The target is a MarR family transcriptional regulator from Bifidobacterium: MNVTDARASKVMESKIDGGSDDDARVHENTTLGNWKTRIVDGRRCVKVMAKRLRSFELTVDDWLILDAIAKHGGITMSRIAEETVLPAATLSRLVDRLTDEALVYRKANPFDRRQIQVYVSQRGMHLLEKVADDLEGE

The starting binder is a nanobody, numbered sequentially along its chain: QVQLVESGGGLVQAGGSLRLSCAASGSTFRILYMGWYRQAPGKQRDFLAVINLGGGANYADSVKGRFTISRDNAKNTAYLQMNSLKVEDTAVYYCAAIFNDESGEQYWGQGTQVTVSS

Folding the sequences together gives this model.
Amino acid sequence: MNVTDARASKVMESKIDGGSDDDARVHENTTLGNWKTRIVDGRRCVKVMAKRLRSFELTVDDWLILDAIAKHGGITMSRIAEETVLPAATLSRLVDRLTDEALVYRKANPFDRRQIQVYVSQRGMHLLEKVADDLEGE
Amino acid sequence: QVQLVESGGGLVQAGGSLRLSCAASGSTFRILYMGWYRQAPGKQRDFLAVINLGGGANYADSVKGRFTISRDNAKNTAYLQMNSLKVEDTAVYYCAAIFNDESGEQYWGQGTQVTVSS
Repeated sequence: MNVTDARASKVMESKIDGGSDDDARVHENTTLGNWKTRIVDGRRCVKVMAKRLRSFELTVDDWLILDAIAKHGGITMSRIAEETVLPAATLSRLVDRLTDEALVYRKANPFDRRQIQVYVSQRGMHLLEKVADDLEGE
Repeated sequence: QVQLVESGGGLVQAGGSLRLSCAASGSTFRILYMGWYRQAPGKQRDFLAVINLGGGANYADSVKGRFTISRDNAKNTAYLQMNSLKVEDTAVYYCAAIFNDESGEQYWGQGTQVTVSS
């Protein structure tokens, strides 16, 4: 009565035999293979996230920018670029649009008036909360 | 009605340490910055340290390396760890905060006395 056993035989993932006698080898779970897996997984995450964000009228880059600012409370444009890995010109256009939509605002750092920081508005915070609620419903 | 309540002040010998706490309450807005200032008798109130929501901190040169600011966002509390205290650190220490209410207003605690004896 205990037919539980699918002794899974050795499902052994065969090594990819892309090697030639020239030593061009590809090994799963190598350092290069790990980078490929991370990149492909990242692309899948972007696709899923982009679909979820459409109902909020946000792109993935918009969300990354808002999230980066919100977790710091306020930061410089250079720090947003560093955290989001966005080119400076792209980031500038996106922050300008987010400002026009009243989701972020610029204000001098009260502790260094030469430094302008970007902050998420209350409207932007509420939007981020709605996104977070939607994602946790997964 | 925002309240900031400092604690942890007192008397300490030179070379000693103290840890100040500041608990904030009375607002539904996030706290963008929490900071510490001090005022010695007959002097202006001096900036010491500030920390943003993400943990980025800045210090006055006079306390760099001796004082450390930190915060616990779940408790709306900031801390000032003061090491290698000197008699010149004797002052009333004030907590301050700026909330994400777009006003830019800085709110203040009532202060806690720190006295460093030689």

The site on the target spans a helix end and loop (Ala70 to Gly73), strands bearing Tyr105, Lys107 and Tyr119, a loop with Pro110 and Phe111, and a helix carrying Gln122 and Met125. Nothing here is measured; all structures and binding effects are computed. Each step makes substitutions in the best binder so far, the incumbent, and the residues they are said to touch are the target's.

In the binder, Leu32 of CDR1 rests on Gly73 and Tyr119, and Glu102 of CDR3 on Tyr105. Would binding be better or worse after Leu32→Arg and Glu102→Asp? Far worse, by prediction, with no reliable pose. A charge in a nonpolar contact or a shortened acid could be responsible.

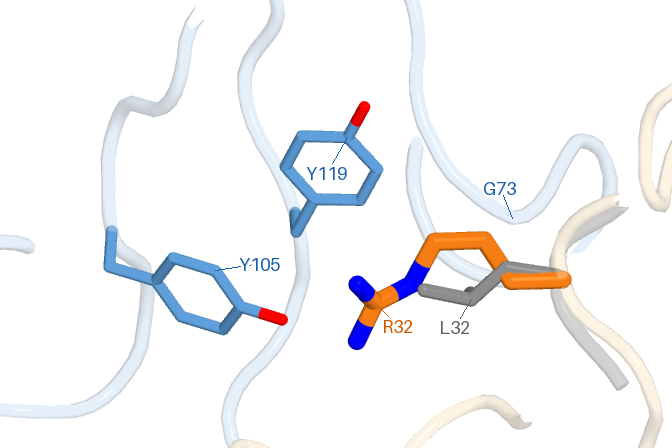
Leu32→Arg overlaid on the earlier pose near target Gly73, Tyr105 and Tyr119, with the old side chain gray, the new orange and the target blue. The close-ups each come from a single predicted structure, whose polar contacts are dashed; the text goes by what most predictions agree on, which may be fewer bonds.

Tyr33 in CDR1 packs against Pro110 and Phe111 and hydrogen-bonds to Gln117 and Tyr119. Would Tyr33→Ile help or hurt? It is predicted to hurt badly, leaving no convincing complex. Isoleucine branches close to the backbone, a shape that may fit poorly here.

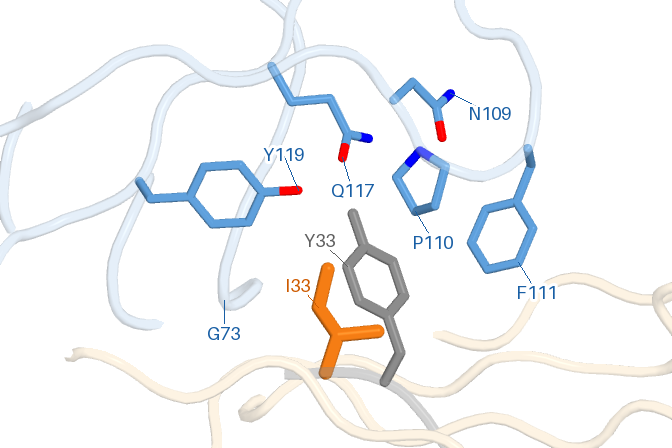
Tyr33→Ile beside target Pro110, Phe111, Gln117 and Tyr119.

In CDR2, Val50 meets Phe111, Asn52 grazes His72 and Gly74, and Leu53 rests on Gly73 while bonding backbone to backbone with His72. Asn100 in CDR3 hydrogen-bonds to Tyr105, Val120 and Gln122. Does a variant with Val50→Ile, Asn52→Ser, Leu53→Phe and Asn100→Arg bind more tightly than the incumbent? No, predicted binding is much weaker and the pose uncertain. Arginine may be too long for asparagine's polar niche, though no substitution is isolated.

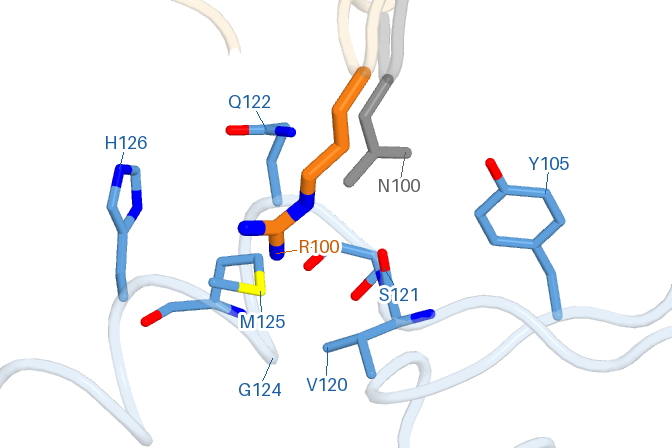
Asn100→Arg overlaid on the earlier pose near target Tyr105, Val120 and Gln122.

In CDR2, Gly54 makes backbone hydrogen bonds with Lys71 and His72, while Gly56 has no steady partner. In CDR3, Gly104 skims Lys107 and Gln106 skims Phe111. Tighter or looser after Gly54→Ala, Gly56→Ser, Gly104→Leu and Gln106→Leu? Tighter, as modelled, and all four carry forward. Ala54 packs on His72, Leu104 on Lys107 and Tyr119, and Leu106 on Phe111, while Ser56 stays free. Added nonpolar contact plausibly explains the shared gain.

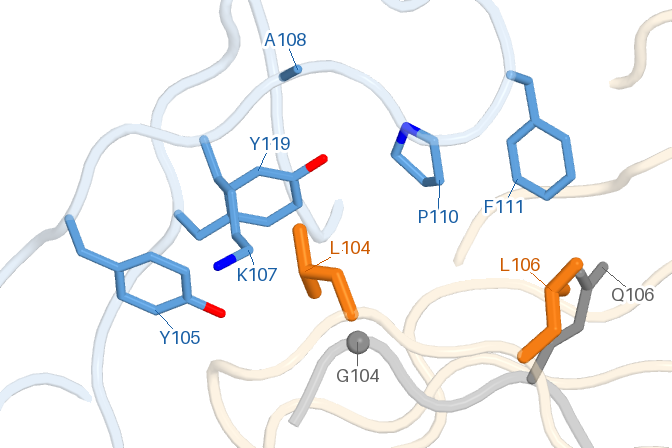
Gly104→Leu and Gln106→Leu with target Lys107, Phe111 and Tyr119.

Back in CDR1, Leu32 lies on Gly73 and Tyr119, and Tyr33 reaches Pro110, Phe111, Gln117 and Tyr119. Does the binder do better with Leu32→Tyr and Tyr33→Ser? Yes, predicted binding improves, and both are kept. Tyr32 retains leucine's partners, while Ser33 touches only Phe111. The binder's Tyr37 now reaches Phe111 and its Asn52 hydrogen-bonds to His72, although Phe29, Arg30 and Leu53 give up packing. A small residue at 33 may let the surfaces settle differently.

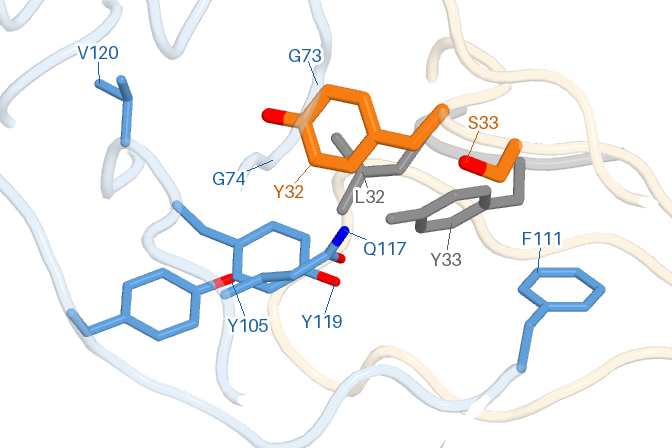
Tyr33→Ser and Leu32→Tyr with target Gly73, Phe111, Gln117 and Tyr119.

The backbone of Ser103 now hydrogen-bonds to Lys107, and Leu104 sits against Tyr105, Lys107 and Tyr119. Would binding be better or worse after Ser103→Gly and Leu104→Phe? Much worse, the prediction says, with no dependable pose. Glycine may loosen CDR3, or the ring may crowd leucine's place.

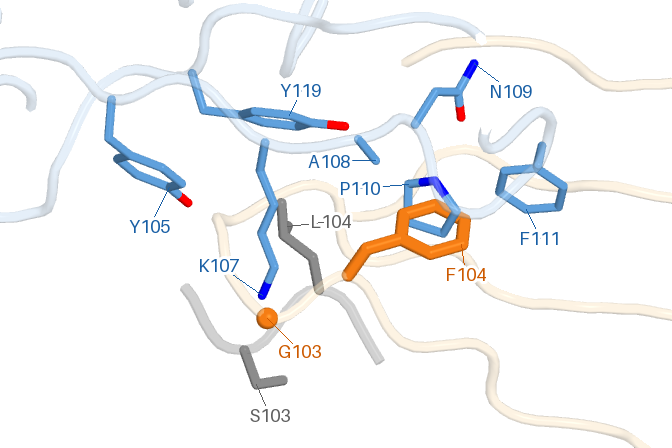
Leu104→Phe and Ser103→Gly overlaid on the earlier pose near target Tyr105, Lys107 and Tyr119.

Would Leu104→Ile alone, against those same target residues, help or hurt? It is expected to hurt greatly, and no trustworthy pose emerges. The two side chains are equal in size and similarly hydrophobic, so the position of the branch probably matters.

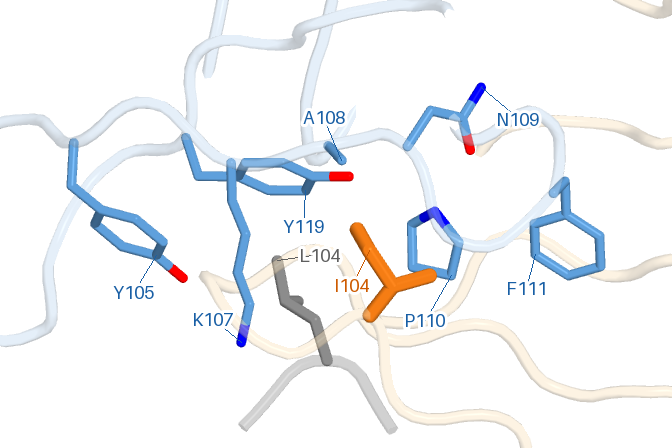
Leu104→Ile overlaid on the earlier pose near target Tyr105, Lys107 and Tyr119.

Tyr32 covers Gly73 and Tyr119. Does the reversion Tyr32→Leu bind more tightly than the incumbent? Yes, in the model, and it becomes the new incumbent. Leucine has the same partners, so contacts alone do not explain it. The result does suggest that the earlier CDR1 gain came from Ser33.

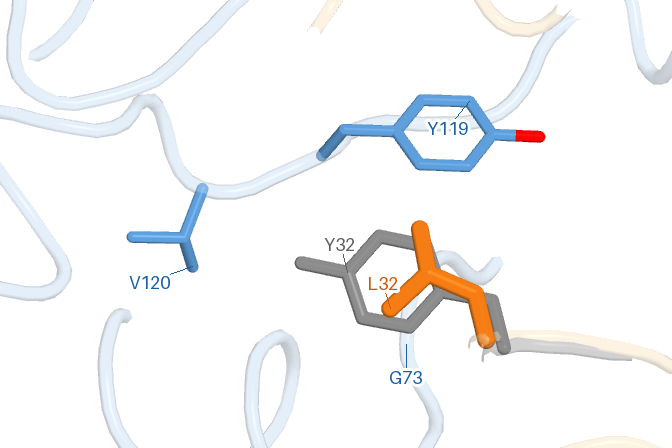
Tyr32→Leu beside target Gly73 and Tyr119.

Ala97 in CDR3 only brushes Phe111. Tighter or looser after Ala97→Ser? Neither, really, by prediction, and alanine stays. Serine makes the same glancing contact, so its hydroxyl appears to add little.

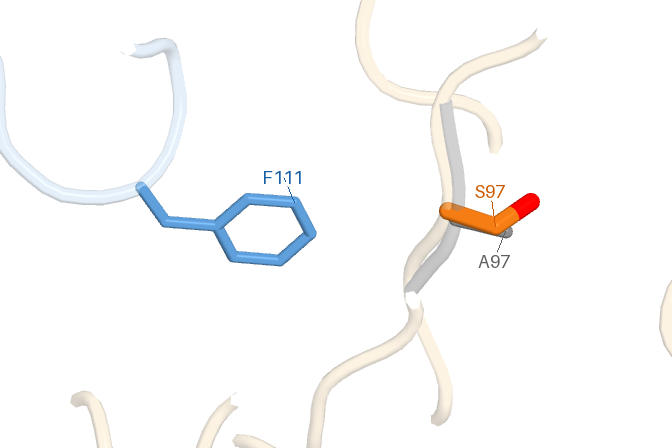
Ala97→Ser beside target Phe111.

In CDR1, Phe29 packs on Gln122 and Arg30 grazes Ala70 and Met125. In CDR2, Asn52 and Leu53 both hydrogen-bond to His72 and pack against it, with Leu53 also on Gly73. Does the binder do better with Phe29→Leu, Arg30→Gln, Asn52→Thr and Leu53→Trp? No, it is predicted to do far worse. All four new residues touch only lightly, and their hydrogen bonds to His72 are gone. The binder's Asn100 gains bonds, but Glu102 and Ser103 lose contacts. Releasing His72 is a likely contributor.

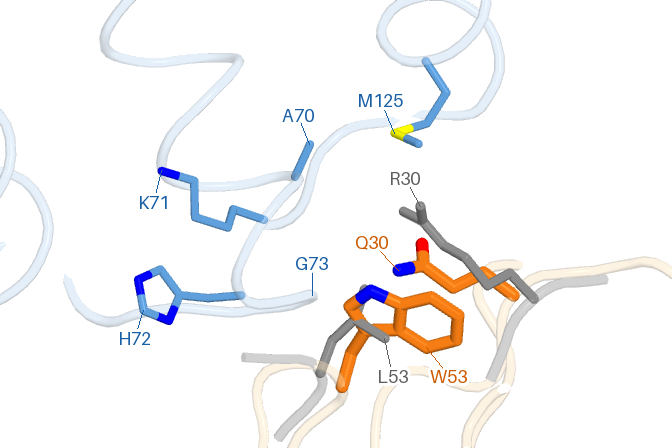
Leu53→Trp and Arg30→Gln with target Ala70, His72, Gly73 and Met125.

Arg30 lies lightly on Ala70 and Met125, and Leu104 firmly on Tyr105, Lys107 and Tyr119. Would binding be better or worse after Arg30→Pro and Leu104→Phe? Worse, according to the calculation. Pro30 has no steady partner, while Phe104 keeps leucine's. The binder's Ile98 gains Tyr119, but Glu102 and Ser103 lose hydrogen bonds to Gln122 and Lys107. The ring may displace its CDR3 neighbours, though proline could also be at fault.

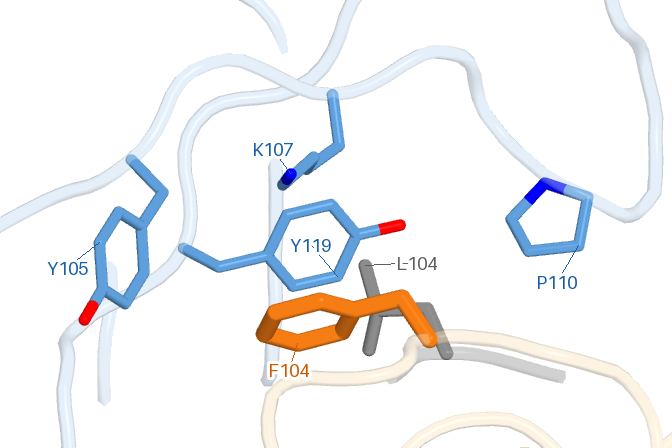
Leu104→Phe with target Tyr105, Lys107, Pro110 and Tyr119.

Phe29 leans on Gln122, and Ile98 in CDR3 on Pro110 and Phe111. Would Phe29→Ser and Ile98→Leu help or hurt? The modelled interaction suffers greatly. Ser29 loses contact, Leu98 trades Phe111 for Tyr119, and the binder's Glu102 lets go of Ser121 and Gln122. Weaker holds on both Gln122 and Phe111 could account for it.

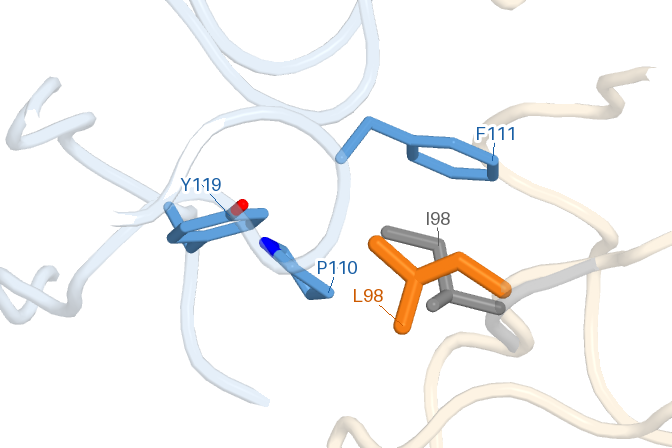
Ile98→Leu with target Pro110, Phe111 and Tyr119.

Val50 and Ala96 both touch Phe111, and Asp101 grazes Gln122. Glu102 lies along Tyr105, Ser121 and Gln122, hydrogen-bonding to Lys107 and the Gln122 backbone. Does a variant with Val50→Ile, Ala96→Met, Asp101→Gln and Glu102→Thr bind more tightly than the incumbent? No, it is predicted to be far weaker, without a credible pose. Threonine lacks glutamate's reach and methionine may crowd Phe111, but the causes cannot be separated.

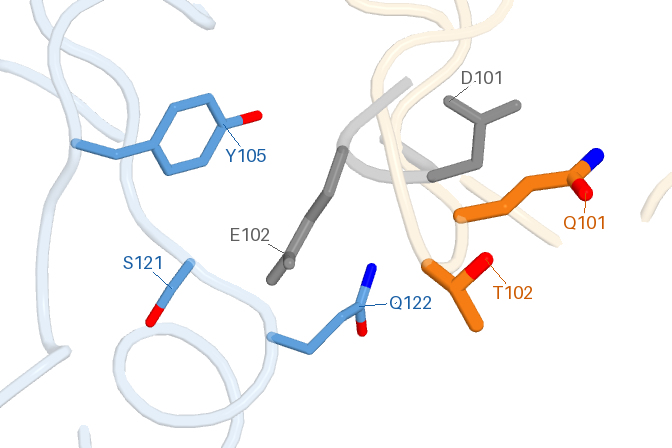
Glu102→Thr and Asp101→Gln overlaid on the earlier pose near target Tyr105, Ser121 and Gln122.

Ser33 and Ala96 are small neighbours of Phe111, while Phe29 meets Gln122 and Arg30 skims Ala70 and Met125. Tighter or looser after Phe29→Ile, Arg30→Phe, Ser33→Thr and Ala96→His? Far looser, as computed, with no settled pose. Threonine branches like the isoleucine tried at 33, and histidine adds bulk at 96, so crowding near Phe111 is one possibility.

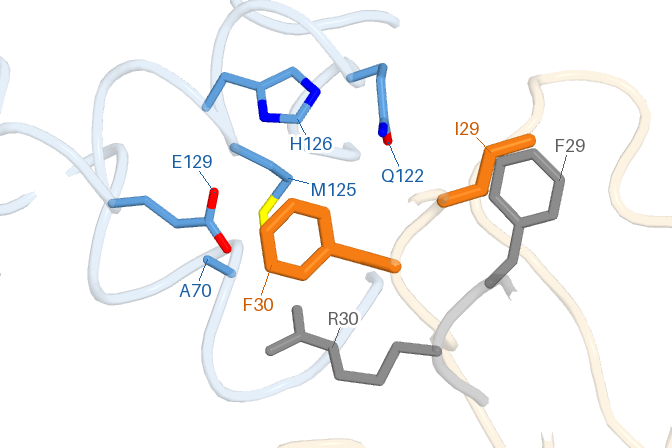
Arg30→Phe and Phe29→Ile with target Ala70, Gln122 and Met125.

Ala54 packs against Lys71 and His72 and bonds backbone to backbone with Lys71. Does the binder do better with Ala54→Trp? No, predicted binding is worse. Tryptophan packs on the same residues but loses the hydrogen bond, perhaps because its bulk keeps the backbones apart.

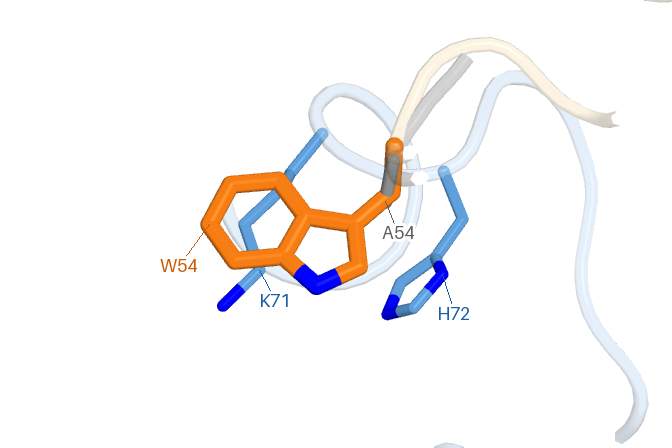
Ala54→Trp beside target Lys71 and His72.

Asn52 hydrogen-bonds to His72, which Ser56 brushes. Ser103 bonds to Lys107, and Leu104 covers Tyr105, Lys107 and Tyr119. Would binding be better or worse after Asn52→Tyr, Ser56→Asn, Ser103→Asn and Leu104→His? Far worse, by prediction. Tyr52 bonds to Asn109 instead, Asn56 grazes His72 and Arg79, and Asn103 disengages. His104 keeps its packing and adds a bond to Tyr105, but the binder's Leu53 loses its backbone bond to His72. The new bonds seem a poor exchange for the old.

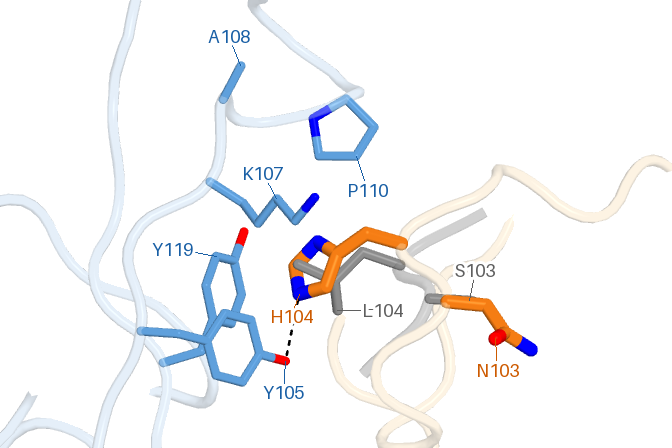
Leu104→His and Ser103→Asn with target Tyr105, Lys107 and Tyr119.

Val50 rests against Phe111. Would Val50→Phe help or hurt? Neither, really: predicted binding is similar, and valine stays. The ring also packs on Phe111, so this side apparently has room for bulk without rewarding it.

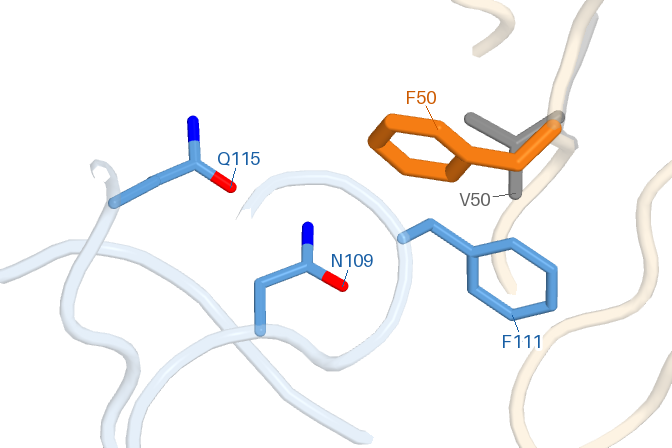
Val50→Phe with target Asn109, Phe111 and Gln115.

The best design carries Tyr33→Ser, Gly54→Ala, Gly56→Ser, Gly104→Leu and Gln106→Leu, and is predicted to bind far better than the start, with a confidently modelled interface: QVQLVESGGGLVQAGGSLRLSCAASGSTFRILSMGWYRQAPGKQRDFLAVINLAGSANYADSVKGRFTISRDNAKNTAYLQMNSLKVEDTAVYYCAAIFNDESLELYWGQGTQVTVSS

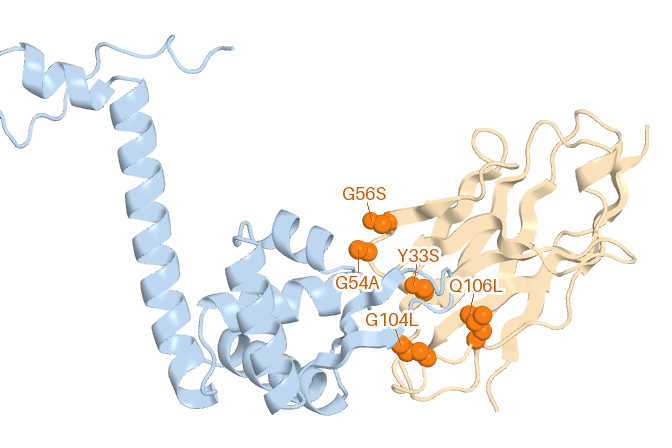
The final complex, with the target pale blue, the binder pale orange and side chains that differ from the start as orange spheres.

What does this target want? The predictions favor surrounding its Phe111 with the binder's Tyr37, Phe47, Ile98 and Leu106, small residues at 33 and 96, and valine or phenylalanine at 50. Around the target's Tyr119 they favor leucine at both 32 and 104. The target's Lys71 and His72 are held by Asn52 and the backbones of Leu53 and a small Ala54, while its Lys107 and Gln122 are met by Phe29, Asn100, Glu102 and Ser103.

The clearest things to avoid are isoleucine at 33 or 104 and tryptophan at 54, each predicted to weaken binding on its own. Rings at 104, bulk at 96, shorter residues at 102 and replacements for Phe29 or Asn52 lose only in combinations, so those warnings are less certain.